# Stepwise mutation of a minibinder against a Stappiaceae DUF1330 protein

The target is a DUF1330 domain-containing protein from Stappiaceae.

Target sequence: MKKGYIVARVQIHDPEGFKTYLDIGLPSLDRFGGRSLVLGGQYTTFEGQERERHVVIEFDSYQTALDCYNSPEYQAAAEIRKRYAETDLVVVEGT

Starting binder sequence: SKIEEVAKKIEEEFPDEDMEEILELARKFDETGDEEIYKEAVKRLGEYFKNYIEKGDPDEEKFRTNLILLYALFFALSDVREEYRNQ

This is the structural model for those sequences.
């Protein structure tokens, strides 16, 4: 079965506020079986605009990734994130 | 219960009528497992939460603590919903 992914690039404008988001985000991903393949790791930007944090979360399916993103608890966490950071985020099916 | 523990703290910080109604829905969901009550509770909590974030608070430490507190209710509702779904 093809996996599903949340892929995001984040630019943090308020590190102390963003810590609030980090403190609440992890338990909510466990409910949907999200697996953090990339979570703010070391990076090198070769092309395009620089972002300081990169996220790849793997789910059992595209629909599971969508269900996680659309869940009330994820959306609440996303509202906190958006106050303290800019994010480019996509839910995408893998191969 | 997880919902009641969070609700007591929320009542102290958000004593307004809108939150009172949200907490009543949350408690009723806790007692019944009614999916339609869950949906209404998270809908209204979501609207309240977004408004609180847009409004902000010059006391940033209090604001961040209250964001965590309000988020805890989303999570408690989700936990209890999952418990009912696994029965």

All structures and outcomes described here are model predictions, not experimental results.

## 1. I53V/R64F

The change I53V/R64F is predicted to strongly destabilize binding relative to the starting design, which serves as the baseline. In that design, binder Ile53 on helix 3 rests against target Glu79, Ile80 and Arg83, and its backbone hydrogen bonds to Arg83. Binder Arg64 on helix 4 forms a salt bridge with target Asp14 and touches Glu16 and Gly17. Valine shortens a packing side chain and phenylalanine removes a charge, but the variant cannot be placed reliably on the target, and the two effects are inseparable. Neither mutation is kept.

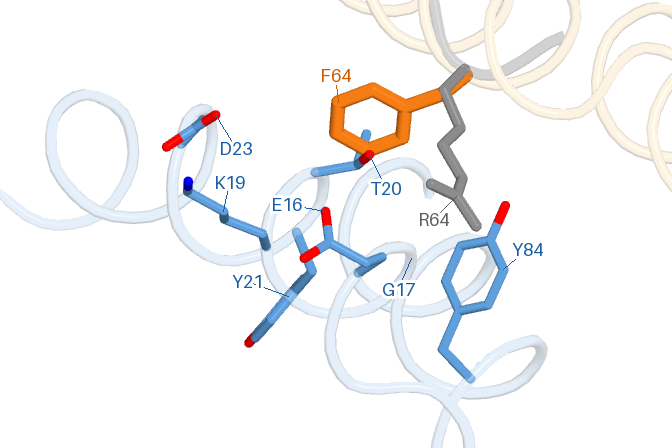
R64F near target Glu16, Gly17 and Thr20, with the variant laid onto the baseline pose (old side chain gray, new side chain orange, target residues blue). These views use one predicted model apiece and draw its polar contacts as dashes; some don't hold up in repeat predictions, and the text doesn't count them.

## 2. Y84R

Y84R makes the binder much less sticky toward the target in the prediction. Neither tyrosine nor arginine at this helix 4 position touches the target consistently. Elsewhere, binder Ile68 gains target Ile24, and binder Glu82 loses target Arg31. These small shifts do not explain so large an effect. The baseline stands.

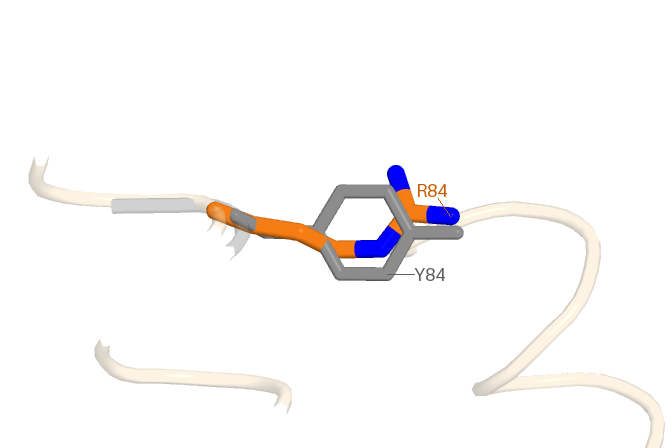
Y84R on the binder, with no target residue close enough to be drawn.

## 3. R64E/F74I

Consider R64E/F74I, which is expected to worsen binding greatly. In the baseline, binder Phe74 on helix 4 covers target Pro72, Glu73 and Ala76, and isoleucine offers less flat surface for that patch. Glutamate at binder position 64 would put a negative charge near target Asp14 and Glu16, where repulsion is plausible. No reliable complex emerges to test either explanation, and the pair is discarded.

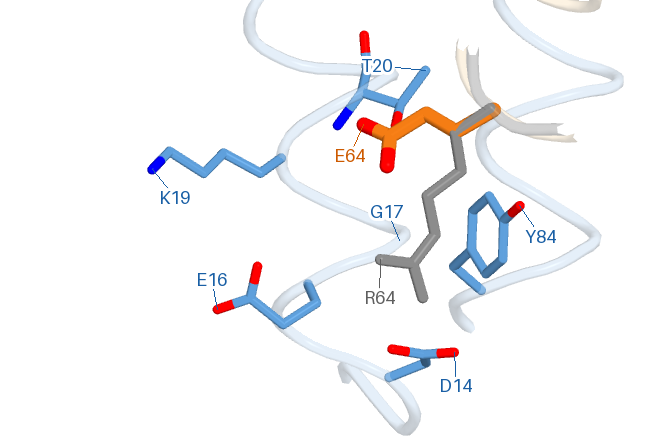
R64E near target Asp14, Glu16 and Gly17, with the variant laid onto the baseline pose.

## 4. F49T/F63I

The predicted effect of F49T/F63I is to weaken binding severely. Binder Phe49 on helix 3 lies against target Ala76 and Ile80, whereas threonine only grazes Ala76. Binder Phe63 on helix 4 leans on target Arg83, whereas isoleucine merely brushes Arg83 and Tyr84. The contacts around them also shift: binder Glu60 gains a salt bridge to target Arg83, and binder Ser78 loses its hydrogen bond to target Glu73. Lost aromatic packing is the likely cost, though each ring's share is unknown. Both phenylalanines stay.

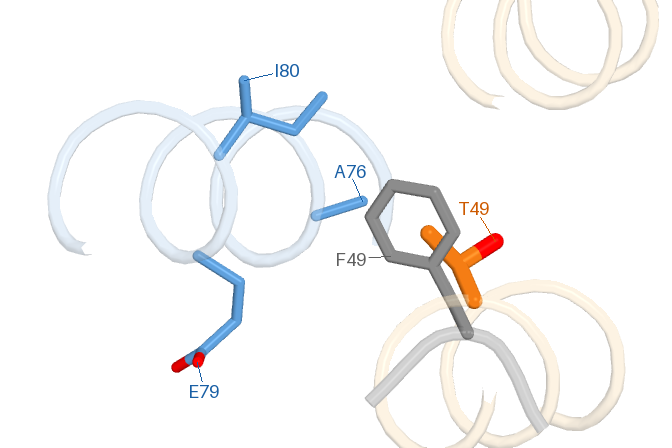
F49T beside target Ala76, Glu79 and Ile80.

## 5. F74Y

With F74Y swapped in, the design is predicted to be a weaker binder. Tyrosine meets the same target residues as phenylalanine, Pro72, Glu73 and Ala76, while binder Ile53 stops packing against target Arg83. The added hydroxyl finds no hydrogen bond across the interface and may be costly to shield from water, although the local contacts show no clear cause. The baseline keeps Phe74.

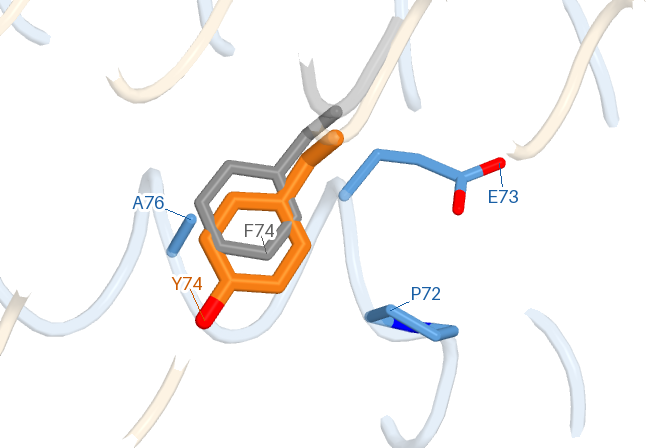
F74Y beside target Pro72, Glu73 and Ala76.

## 6. I68H

I68H versus the baseline: far weaker predicted binding. Binder Ile68 on helix 4 sits against target Thr20. Histidine keeps that contact and reaches target Ile24. Binder Tyr71 also gains a hydrogen bond to the backbone of target Glu73, while binder Glu82 leaves target Arg31. A polar imidazole probably suits the methyl groups of Thr20 and Ile24 less well than an aliphatic side chain does. The mutation is dropped.

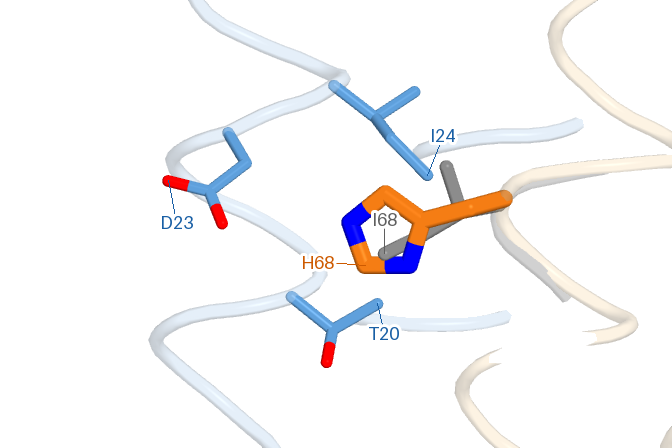
I68H beside target Thr20, Asp23 and Ile24.

## 7. G46L/S78A

The change G46L/S78A is predicted to stabilize binding. Binder Gly46 on helix 3 has no lasting target contact, but leucine reaches target Gln75 and Ala76. On helix 4, binder Ser78 hydrogen bonds to target Arg31 and Glu73, which alanine only skims. Binder Tyr71 gains a hydrogen bond to the backbone of target Glu73, and binder Glu82 loosens from target Arg31.

Leucine adds nonpolar surface where there was no side chain, and both new residues favor helices more than those they replace. Either mutation could account for the gain. The pair is carried forward as the new baseline.

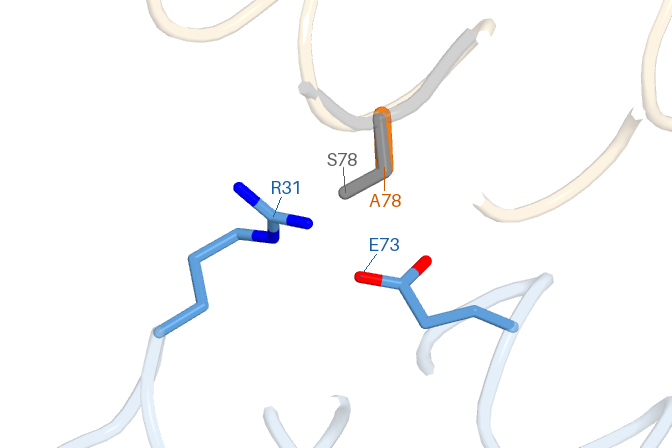
S78A beside target Arg31 and Glu73.

## 8. A78Q/E82K

A78Q/E82K leaves the modelled binder much less sticky toward the target. Both positions lie on helix 4, in light contact with target Arg31. Binder Gln78 now presses against that arginine, and binder Lys82 forms a salt bridge with target Asp30. However, binder Asp79 loses its salt bridge to target Arg31, and binder Arg81 comes close to the same positive charge. Added bulk, the charge reversal or both may upset the pairing around Arg31. The baseline is unchanged.

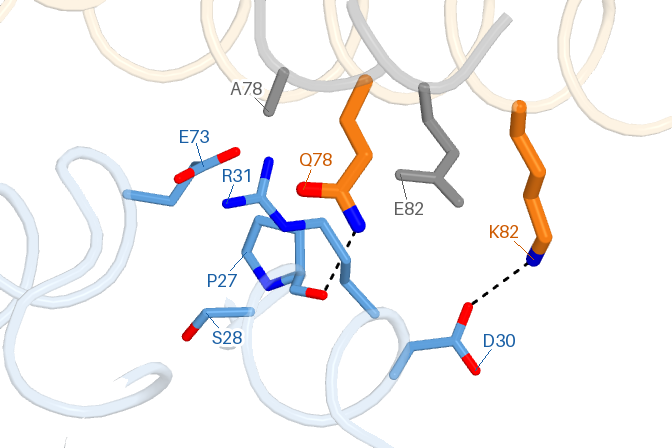
A78Q/E82K near target Pro27, Asp30, Arg31 and Glu73.

## 9. K50R/D79E

Consider K50R/D79E, which is expected to leave binding about where it is. Binder Lys50 on helix 3 lies along target Glu79, and arginine adds a salt bridge to that contact. On helix 4, lengthening binder Asp79 to glutamate reduces its salt bridge with target Arg31 to a glancing touch. Binder Tyr71 also loses its hydrogen bond to target Glu73. The gains and losses may cancel, and the pair is not adopted.

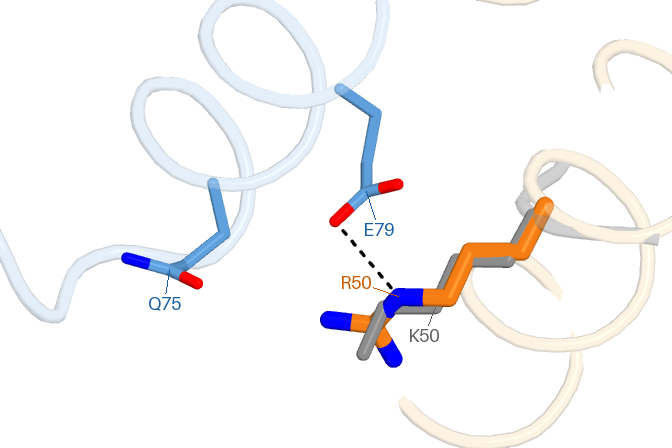
K50R beside target Gln75 and Glu79.

## 10. F74I

What F74I does to predicted binding is weaken it. Isoleucine retains target Pro72 and Glu73 but no longer reaches Ala76, and binder Leu46 shifts from target Gln75 to Pro72. Together with step 5, this suggests that the patch prefers a flat, wholly nonpolar ring to either a smaller branched side chain or a hydroxyl-bearing one. Phe74 remains.

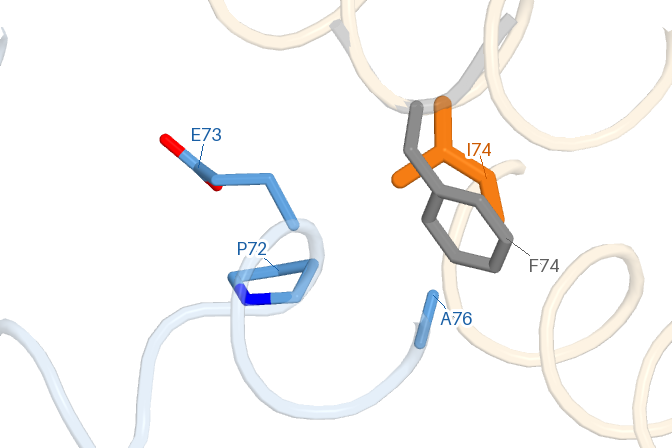
F74I beside target Pro72, Glu73 and Ala76.

## 11. R64F

Swap in R64F alone and the design ends up a far weaker binder by prediction. In the current baseline, binder Arg64 forms its salt bridge with target Glu16. Phenylalanine instead settles against target Gly17, Thr20 and Tyr84. Binder Ile68 loses target Thr20, and binder Glu60 ends up close to the like-charged target Glu16. New nonpolar contacts apparently cannot replace a positive charge at this acidic edge, a reading consistent with steps 1 and 3. Arg64 is retained.

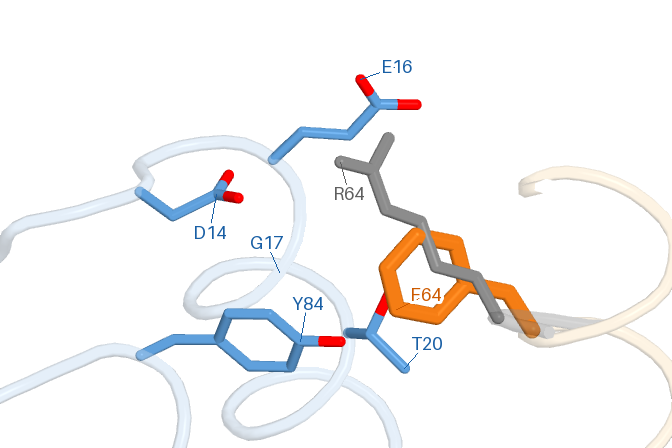
R64F among target Asp14, Glu16, Gly17, Thr20 and Tyr84.

## 12. K50L/I53Y

Against the baseline, K50L/I53Y is computed to bind far more weakly. Leucine removes the positive charge of binder Lys50 beside target Glu79. Tyrosine introduces a long ring where binder Ile53 fits against target Glu79, Ile80 and Arg83. Lost charge pairing and crowding are both possible, but the variant has no dependable bound arrangement to inspect. Neither mutation is kept.

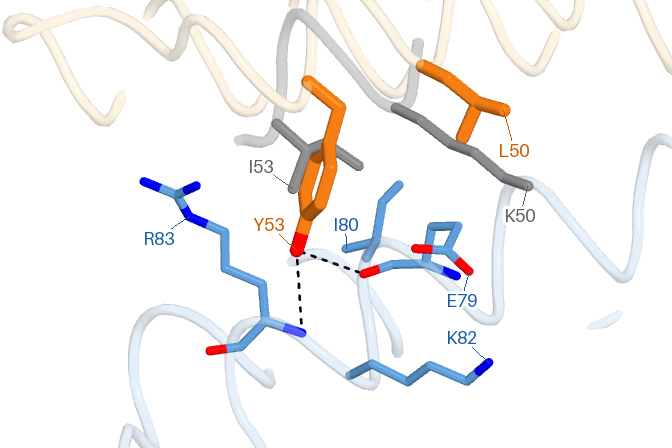
K50L/I53Y near target Glu79, Ile80, Lys82 and Arg83.

## 13. L46I

The change L46I is predicted to destabilize binding. Binder Leu46 touches target Gln75 and Ala76, whereas isoleucine holds no persistent target contact. Binder Ile53 also loses target Ile80, and binder Tyr71 loses its hydrogen bond to target Glu73. Because the two residues are isomers, shape is the likely cause: leucine branches farther from the backbone and may span the gap more easily. The baseline keeps Leu46.

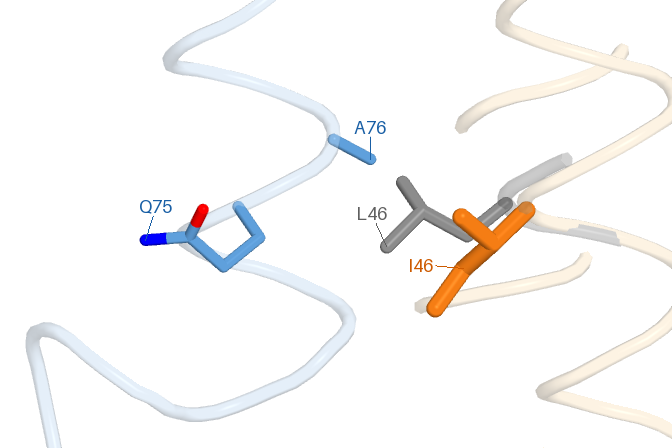
L46I near target Gln75 and Ala76.

## 14. Y71D

Y71D renders the binder less sticky toward the target, according to the prediction. Binder Tyr71 on helix 4 contacts target Ile24, Glu73, Ala76 and Ala77, and hydrogen bonds to the Glu73 backbone. Aspartate retains only Ile24, while binder Phe75, a helical turn away, gains target Ser28, Arg31 and Glu73. A carboxylate in this largely nonpolar site, near target Glu73, is probably costly to bury. The mutation is not carried forward.

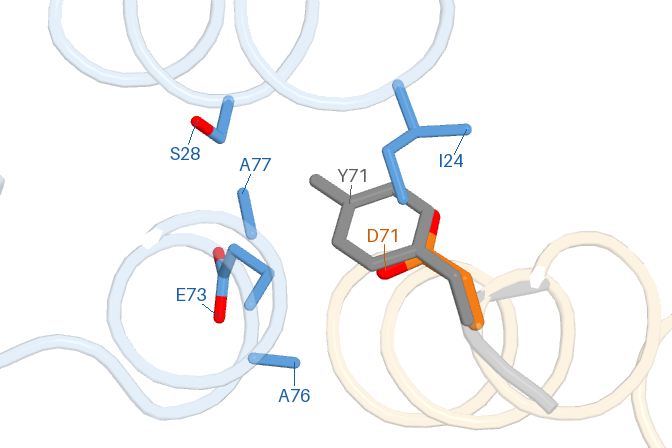
Y71D near target Ile24, Ser28, Glu73, Ala76 and Ala77.

## 15. I53W

Consider I53W, which is expected to worsen binding sharply. The model finds no convincing placement for this variant on the target. Tryptophan is probably too bulky for the space that binder Ile53 occupies against target Glu79, Ile80 and Arg83, and may also disturb the backbone hydrogen bond to Arg83. Steps 1 and 12 are compatible with a close fit here, although both include another mutation. Ile53 stays.

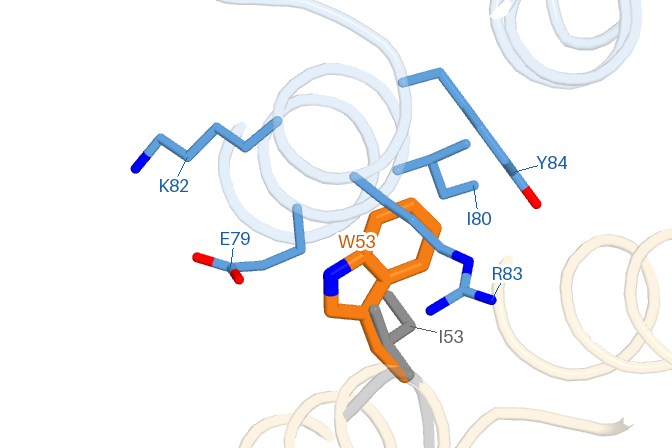
I53W near target Glu79, Ile80, Arg83 and Tyr84, with the variant laid onto the baseline pose.

## 16. K50Y

The computed effect of K50Y is a large weakening of binding. Tyrosine still touches target Glu79, as lysine does, but neighboring helix 3 contacts fall away. Binder Leu46 loses target Ala76, and binder Ile53 no longer packs against target Ile80 and Arg83. A flexible, positive side chain seems to suit this position, in keeping with arginine in step 9 and leucine in step 12. The baseline holds.

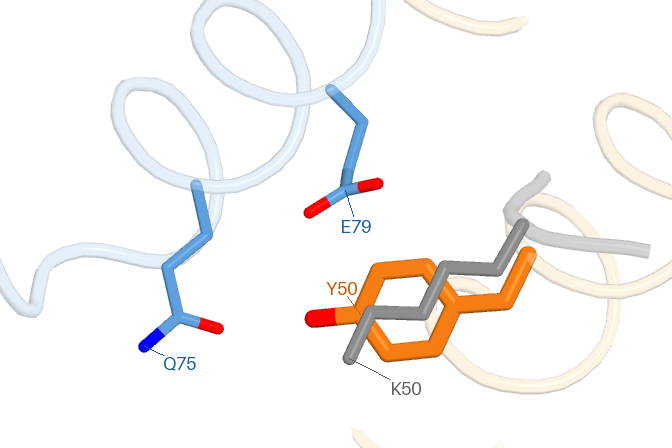
K50Y beside target Gln75 and Glu79.

## 17. Y71A

Swap in Y71A and the design is predicted to be a stronger binder. Alanine keeps only target Ile24, giving up the tyrosine's other contacts and its hydrogen bond. Binder Phe75 gains target Ile24, Ser28 and Glu73, while binder Leu46 loses target Ala76.

Removing the large ring may let Phe75 settle closer to the target. Aspartate allows a similar shift in step 14 yet fares worse, so the benefit probably also requires an uncharged residue beside Ile24. Y71A joins the baseline.

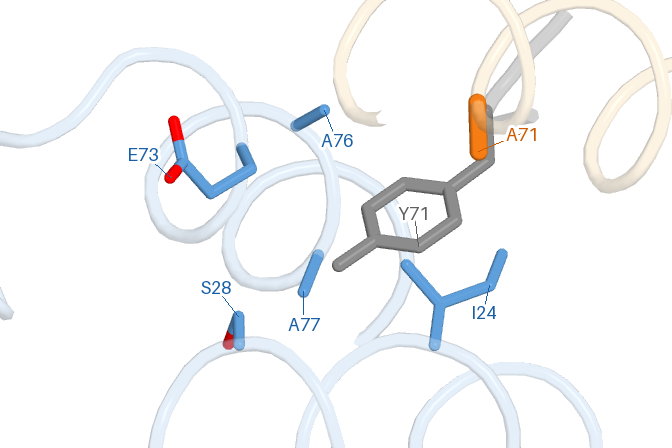
Y71A near target Ile24, Ser28, Glu73, Ala76 and Ala77.

## 18. I68L

I68L versus the baseline: roughly equivalent predicted binding. Leucine keeps the contact with target Thr20 and extends to Ile24. Histidine reaches the same residues in step 6 at a heavy cost, which suggests that aliphatic character matters more here than the additional contact. The baseline retains Ile68.

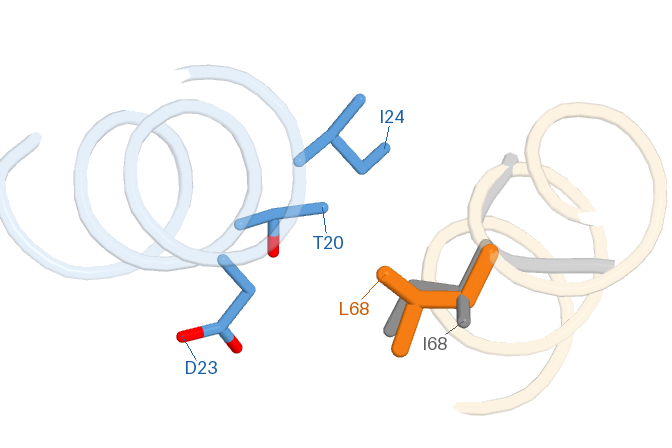
I68L beside target Thr20, Asp23 and Ile24.

## Final design and what the target favors

The best design carries G46L/Y71A/S78A. It is predicted to bind better than the starting design, with a confidently modelled interface.

Final binder sequence: SKIEEVAKKIEEEFPDEDMEEILELARKFDETGDEEIYKEAVKRLLEYFKNYIEKGDPDEEKFRTNLILLAALFFALADVREEYRNQ

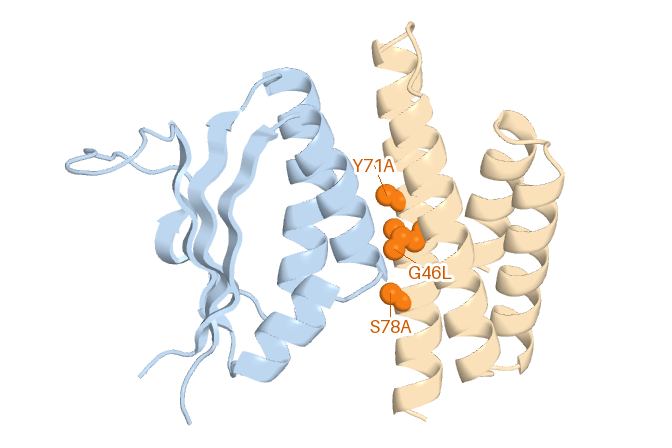
The final complex, with the target in pale blue, the binder in pale orange and side chains that differ from the start as orange spheres.

The predictions favor a closely fitted, nonpolar center built from binder helices 3 and 4. On helix 3, they favor Leu46 against target Gln75, Phe49 over target Ala76 and Ile80, and the compact Ile53 against target Ile80 and Arg83. On helix 4, they favor Phe63 by target Arg83, isoleucine or leucine at position 68 by target Thr20, and Phe74 over target Pro72, Glu73 and Ala76. A small, uncharged residue at binder position 71 appears to let Phe75 spread across target Ile24, Pro27 and Ser28. The evidence for Phe49, Phe63 and Ala78 comes only from paired mutations, and Phe75 itself is untested.

Around this center, the predictions favor complementary charges. Binder Arg64 meets target Asp14 and Glu16, and a positive residue at binder position 50 faces target Glu79. Binder Asp79 and Glu82 pair with target Arg31, next to the small binder Ala78.

They disfavor aromatic replacements at binder positions 50, 53 and 64, isoleucine at 46 or 74, and histidine at 68, aspartate at 71 or tyrosine at 74. They also disfavor glutamine at 78 combined with lysine at 82, and arginine at 84 despite its lack of steady target contact. In these models, matching shape and charge counts for more than adding contacts.